The target is the KH-like domain of the GTPase Der from Citrifermentans bemidjiense: KRVTTGELNRVFTQAVDENHAPLSAGRRVKFYFATQVAVKPPSFVVFTNCPEGIHFSYERYIMNRFREAFGFNGTPLKLIFRGRD

The starting binder is a nanobody, numbered sequentially along its chain: QVQLVESGGGLVQAGGSLRLSCAASGFTERILEMRWYRQAPGKEREWVAAIFVEGGPTYYADSVKGRFTISRDNAKNTVYLQMNSLKPEDTAVYYCNVDAVTPGVTLYDYWGQGTQVTVSA

Computed backbone of the complex, before any changes:
Amino acid sequence: KRVTTGELNRVFTQAVDENHAPLSAGRRVKFYFATQVAVKPPSFVVFTNCPEGIHFSYERYIMNRFREAFGFNGTPLKLIFRGRD
Amino acid sequence: QVQLVESGGGLVQAGGSLRLSCAASGFTERILEMRWYRQAPGKEREWVAAIFVEGGPTYYADSVKGRFTISRDNAKNTVYLQMNSLKPEDTAVYYCNVDAVTPGVTLYDYWGQGTQVTVSA
């Protein structure tokens, strides 16, 4: 299943707004864009200023929000955080 | 073979404009983001601007906001940097950088060789 980029970013932005990522080494985590890069399994890249600073619990939180919104229950998902630097 | 070729650099007076181009070729991966960086002598390379390929937004470093505009031509896999109101502190080698993904979801980034921009007072 492929999700539209617009819908993906709407869901992602809402998820972040409802539960902000913790600070990473004193820095605010910023998220720039999310895109789906594969379907088997559904795989998503999220661009951020701080890819190393995302807790696995926050990654799981985002994955659960995607499962809820897009109906990926029982489906392994891949979520990759990528930096611009 | 992947190639990134920058062009459009040169010498310009302060207050002037230049347009940089970066032509991307030879990619078998899916390009996700195209970026410009710059490096002045004796300084670390710094990010300048980015554009996300799939209808995505553009982003700019604070030092260039309002003066520089990144854009791309999807048909040609070419990214542009329109630089207006240039200042001597914009003098640097400007590098194109591309982030791409394989079908197996492996991410790679690629660098061009750079183009010199010199802004005289």
């Amino acid at each position: 299943k492929r999700v539209t980029t617009g819908e993906l970013n709407r869901v992602f932005t809402q998820a972040v707004d409802e539960n902000h990522a913790p600070l990473s080494a004193g820095r605010r985590v910023k998220f720039y864009f999310a895109t789906q890069v594969a379907v088997k399994p559904p795989s998503f890249v999220v661009f951020t200023n701080c890819p190393e600073g995302i807790h696995f619990s926050y990654e799981r939180y985002i994955m659960n929000r995607f499962r809820e919104a897009f109906g990926f229950n029982g489906t392994p998902l891949k979520l990759i955080f990528r930096g611009r630097d | 073979q992947v190639q990134l070729v920058e062009s459009g650099g040169g010498l310009v007076q302060a207050g002037g404009s230049l347009r940089l181009s970066c032509a991307a070729s030879g990619f078998t991966e899916r390009i996700l983001e195209m970026r410009w960086y710059r490096q002045a002598p004796g300084k670390e390379r710094e990010w300048v601007a980015a554009i996300f390929v799939e209808g995505g937004p553009t982003y700019y470093a604070d030092s260039v906001k309002g003066r520089f505009t990144i854009s791309r031509d999807n048909a040609k896999n070419t990214v542009y940097l329109q630089m207006n109101s240039l200042k001597p502190e914009d003098t640097a080698v400007y590098y194109c950088n591309v982030d791409a993904v394989t079908p197996g979801v492996t991410l790679y980034d690629y660098w061009g060789q750079g183009t010199q921009v010199t802004v005289s007072a």

All structures and binding effects here are computed estimates, and confirming them would take experiments.

## Round 1: Position 105

Does replacing V with Y at position 105, in the binder's CDR3 loop, strengthen its hold on the target? No, predicted binding gets far weaker. V105 rests against the target's V37 and S43. Tyrosine may be too bulky there, though the variant yields no reliable bound structure to check. The starting design remains the template, the best so far.

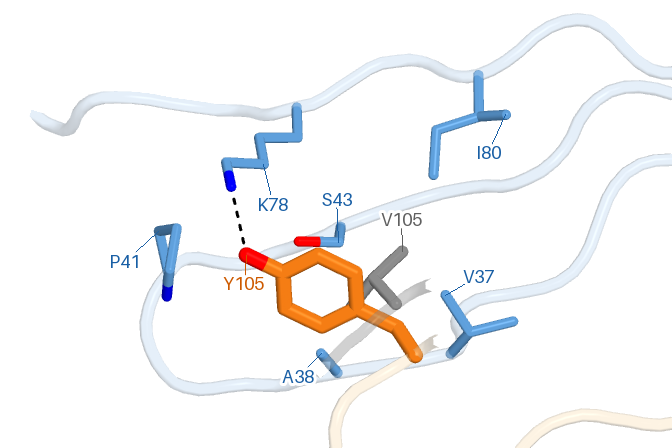
V to Y at position 105 near target V37 and S43, with the old side chain gray, the new one orange and target residues blue. In every panel, a dashed line is a polar contact in that particular model; a bond that most other predictions lack is treated as absent in the text.

## Round 2: Position 59

Is complex formation favoured or disfavoured by Y to L at position 59, in CDR2? Favoured, the prediction says, and L59 joins the template. Tyrosine touches the target's Y32 and hydrogen-bonds to its backbone. Leucine keeps only the packing, while binder E54 gains contact with target F33. That hydrogen bond appears dispensable.

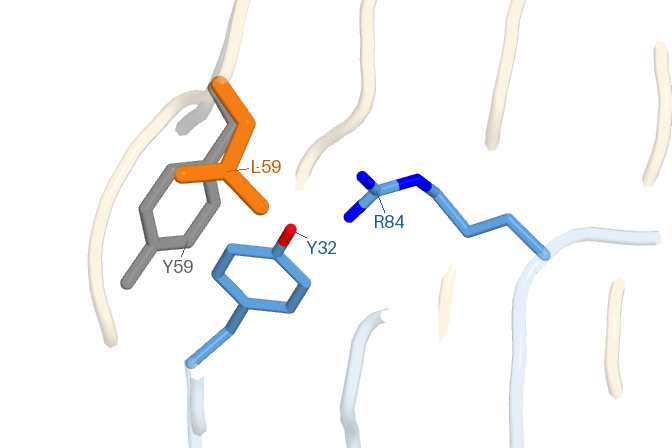
Y to L at position 59, beside target Y32 and R84.

## Round 3: Position 33

What does E to M at position 33, in CDR1, do to the interaction? It tightens the modelled interaction, so M33 stays. Glutamate lies against the target's F47, whereas methionine reaches both F47 and R84. A flexible, uncharged chain probably suits the aromatic ring better. Binder R35 also takes over from Y37 in hydrogen-bonding to the backbone of target R84.

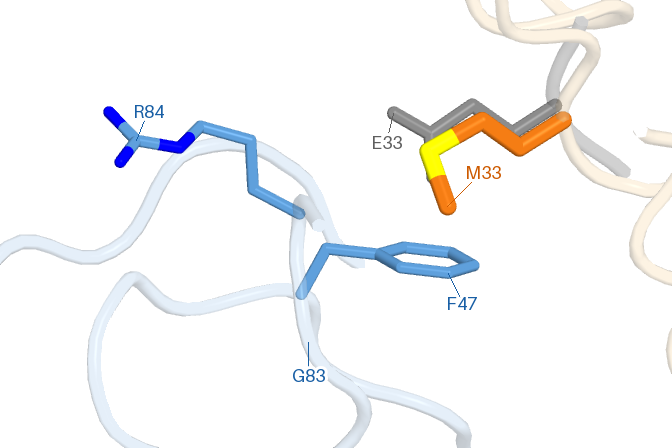
E to M at position 33, beside target F47, G83 and R84.

## Round 4: Position 30

Following R to Q at position 30, in CDR1, how does the binder compare with the template? It is predicted to bind comparably, and the template keeps R30. Arginine hydrogen-bonds to the target's T35 and Q36 backbone, but sits near its positively charged R2. Glutamine only grazes the surface, so lost bonds may offset the relief from repulsion.

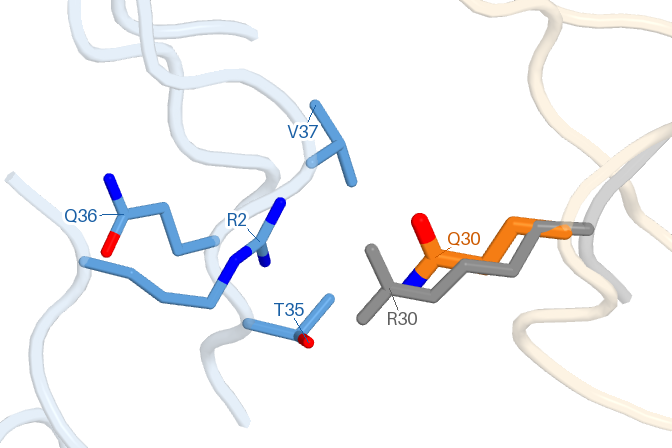
R to Q at position 30, near target R2, T35 and Q36.

## Round 5: Position 32

Does L to M at position 32, in CDR1, strengthen the binder's grip? No, computed binding stays roughly where it was, and L32 remains. Leucine covers the target's V37, V45 and F47. Methionine lets go of V37 but holds the others, apparently enough for this hydrophobic patch.

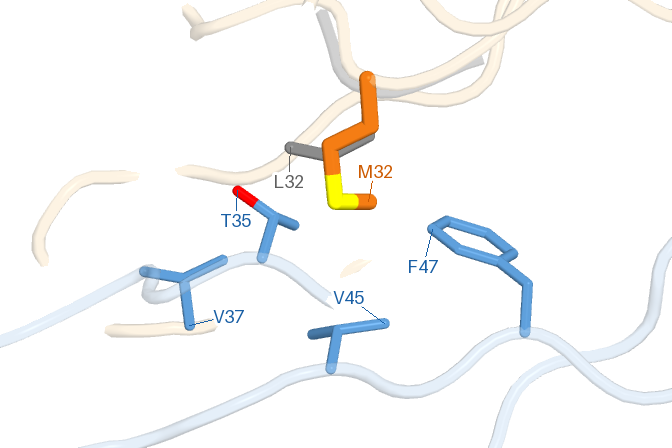
L to M at position 32, near target V37, V45 and F47.

## Round 6: Positions 30, 99 and 108

Do R to Q at position 30, D to L at position 99 and Y to Q at position 108 favour or disfavour the complex? They favour it in the prediction, and all enter the template.

In CDR3, D99 forms a salt bridge with the target's R82. Leucine still leans on R82 and adds target F47, while binder D109 picks up the bridge. Q30 keeps a hydrogen bond to the target's Q36 backbone without repelling R2, and position 108 has little contact either way. Extra hydrophobic packing with a preserved charge pair is a plausible explanation, but no single replacement can claim the gain.

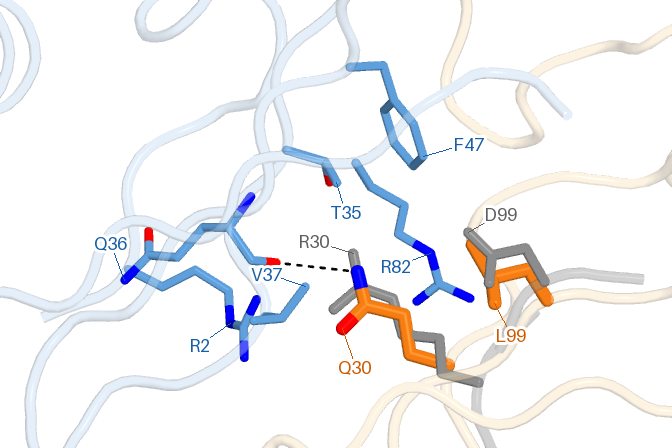
R to Q at position 30 and D to L at position 99, with target Q36, F47 and R82.

## Round 7: Positions 57, 99 and 109

What happens to the interaction with P to K at position 57, L to Q at position 99 and D to S at position 109? It is predicted to loosen sharply. In CDR2, K57 trades proline's packing against target Y32 for a hydrogen bond to its backbone. Neither Q99 nor S109 holds a lasting contact, so leucine's packing and the salt bridge to target R82 both vanish. Any of these losses could contribute.

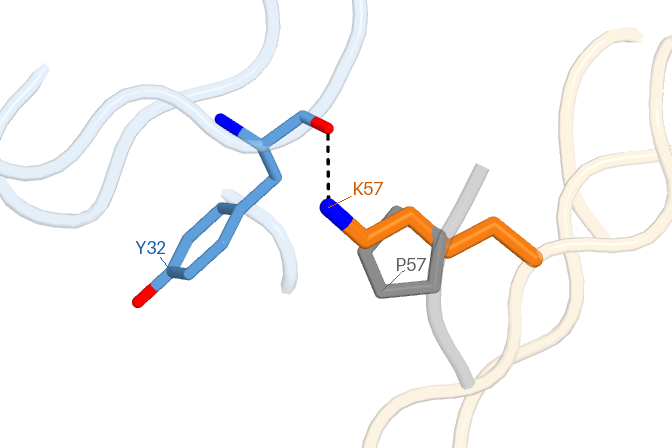
P to K at position 57, beside target Y32.

## Round 8: Positions 32, 56 and 99

After L to F at position 32, G to Y at position 56 and L to R at position 99, how does the binder compare? It is expected to bind far worse than the template. No dependable bound structure emerges, so explanations are guesses. The rings may crowd the interface, and arginine would put a positive charge where leucine meets the target's R82.

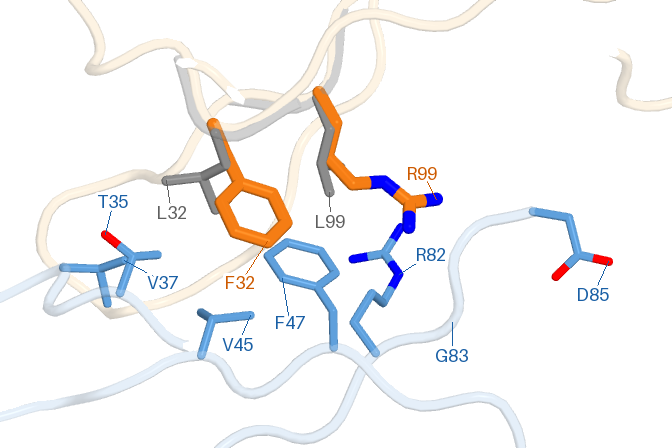
L to F at position 32 and L to R at position 99, overlaid on the template's pose near target F47 and R82.

## Round 9: Positions 32, 54 and 56

Do L to Q at position 32, E to V at position 54 and G to I at position 56 strengthen binding? No, modelled binding gets much weaker. Polar Q32 hardly reaches the hydrophobic patch that leucine covers. In CDR2, V54 still touches the target's F33 but cannot make glutamate's hydrogen bonds to T5 and T35. Either loss may matter, while I56, like glycine, merely brushes F33.

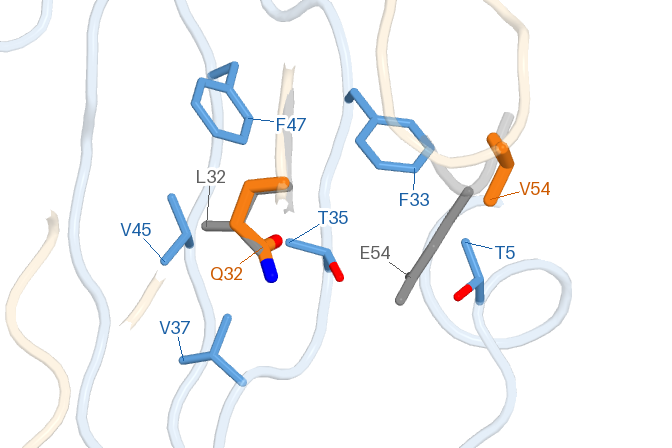
L to Q at position 32 and E to V at position 54, with target T5, T35 and F47.

## Round 10: Positions 30, 33 and 59

Is the complex favoured or disfavoured by Q to R at position 30, M to E at position 33 and L to Y at position 59? Strongly disfavoured, by the computed estimate. With these starting residues restored, E33 forms a salt bridge to target R84, and Y59 regains its backbone bond to target Y32. These evidently fail to compensate, perhaps because R30 again approaches target R2 and binder L32 loses target V45.

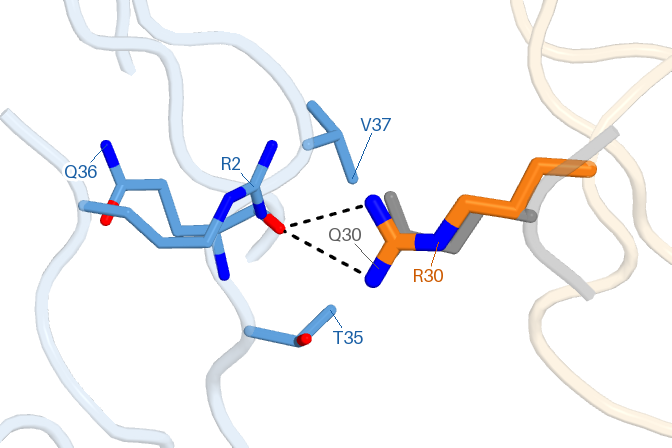
Q to R at position 30, near target R2 and Q36.

## Round 11: Positions 54, 57 and 101

What do E to S at position 54, P to E at position 57 and V to I at position 101 do to the interaction? They greatly loosen it in the prediction. S54 keeps the hydrogen bond to target T5 but misses T35, and E57 meets target F33 in place of Y32. I101 touches target V37 just as valine does, so suspicion falls on the CDR2 replacements, though neither is isolated.

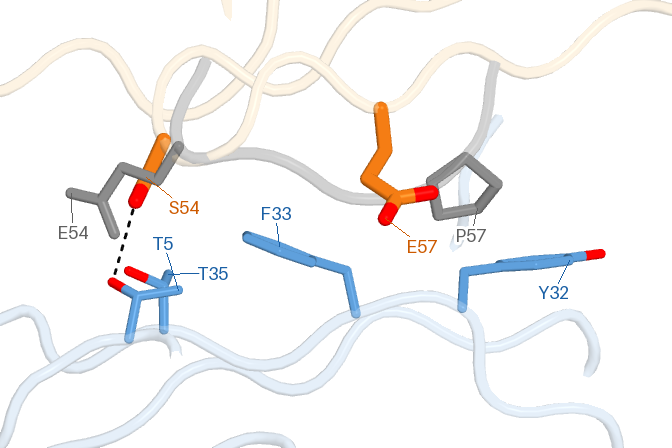
E to S at position 54 and P to E at position 57, with target T5, Y32, F33 and T35.

## Round 12: Positions 54, 57 and 99

With E to M at position 54, P to I at position 57 and L to I at position 99, how does the binder measure up? Predicted binding is far worse than the template's. M54 gives up the bonds to target T5 and T35, I57 shifts from target Y32 to F33, and I99 loses target F47. Hydrophobic character alone seems insufficient.

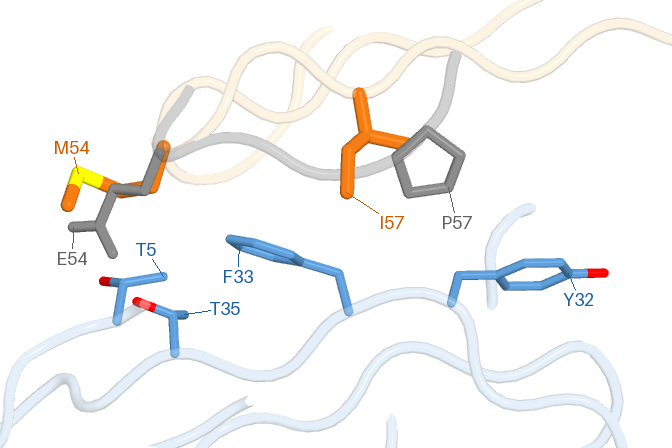
E to M at position 54 and P to I at position 57, with target T5, Y32, F33 and T35.

## Round 13: Leucine at 57

Does P to L at position 57, on its own, strengthen the hold? No, computed binding becomes far weaker. Leucine still touches target Y32, but binder F52 loses that residue, L32 loses target V45, and Q30 loses its bond to target Q36. Such scattered effects suggest that proline's rigid ring shapes CDR2 and helps seat the whole binder.

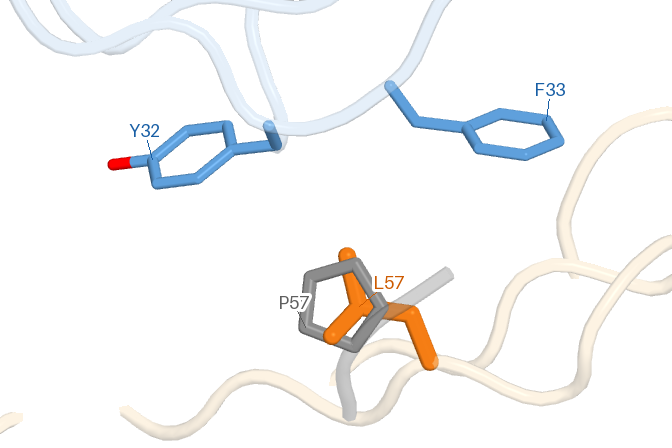
P to L at position 57, beside target Y32 and F33.

## Round 14: Positions 50, 56 and 107

Do A to P at position 50, G to E at position 56 and L to Y at position 107 favour complex formation? They are predicted to disfavour it heavily. A50 and G56 scarcely meet the target, while L107 nestles against its V45 and R82. Proline might distort the binder's strand, or tyrosine might not fit, but the variant's placement is too uncertain to tell.

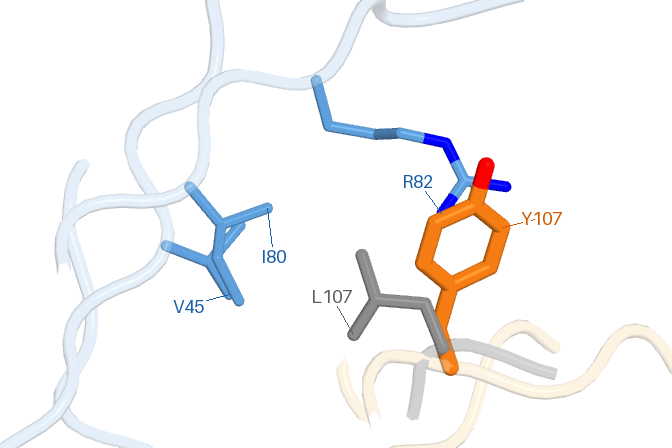
L to Y at position 107, overlaid on the template's pose near target V45, I80 and R82.

## Round 15: Isoleucine at 57

What does P to I at position 57 alone do to the interaction? It loosens the modelled interaction severely. Isoleucine contacts target F33 instead of Y32. As with leucine, binder Q30 loses its backbone bond and L32 loses target V45, which again suggests a structural role for proline.

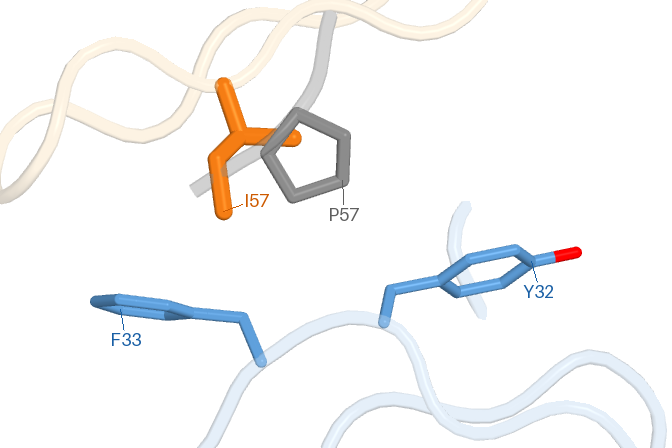
P to I at position 57, beside target Y32 and F33.

## Round 16: Position 99

Following L to A at position 99, how does the binder compare with the template? It is predicted to bind worse. Leucine spans the target's F47 and R82, while alanine only skims R82, so side-chain reach probably matters here.

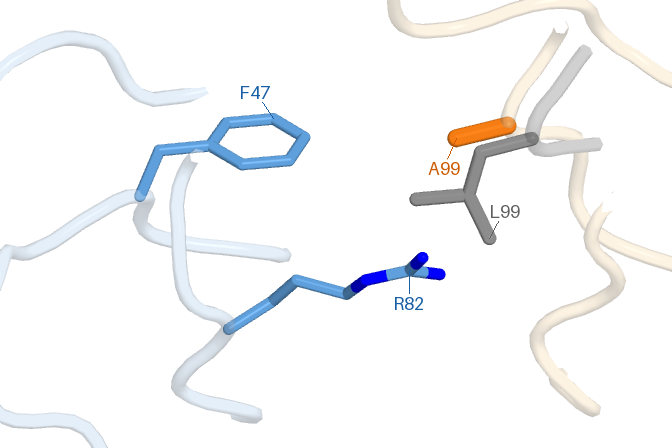
L to A at position 99, beside target F47 and R82.

## What this target wants

The best design is the template from round 6: QVQLVESGGGLVQAGGSLRLSCAASGFTEQILMMRWYRQAPGKEREWVAAIFVEGGPTLYADSVKGRFTISRDNAKNTVYLQMNSLKPEDTAVYYCNVLAVTPGVTLQDYWGQGTQVTVSA

It carries Q30, M33, L59, L99 and Q108, has a confidently modelled interface, and is predicted to bind far better than the start.

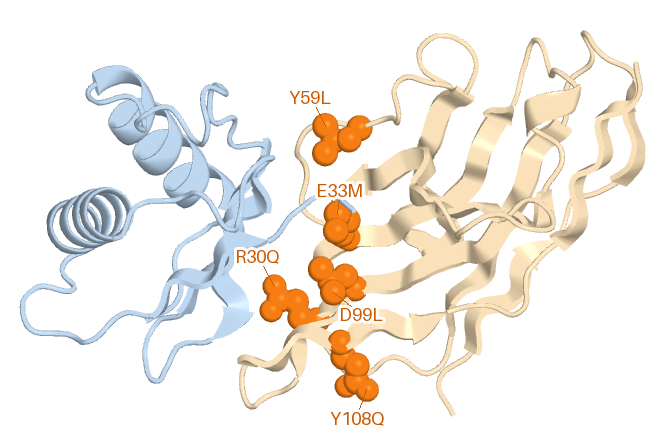
The final complex, with the target pale blue, the binder pale orange and side chains that differ from the start as orange spheres.

The predictions favour medium-sized hydrophobic side chains over the target's V37, V45 and F47: leucine or methionine at binder position 32, methionine at 33 and leucine at 99, supported by V101 and L107. Around the target's Y32 and F33, they favour leucine at 59 and especially proline at 57, alongside F52.

Polar contacts complete the modelled interface, pairing binder Q30 with the target's Q36 backbone, E54 with T5 and T35, and D109 with R82. The case for these rests on combined replacements.

The predictions argue against replacing P57, shrinking L99 or putting tyrosine at 105. More tentatively, they discourage polar side chains at 32 and 99, and aromatic rings at 32 and 107.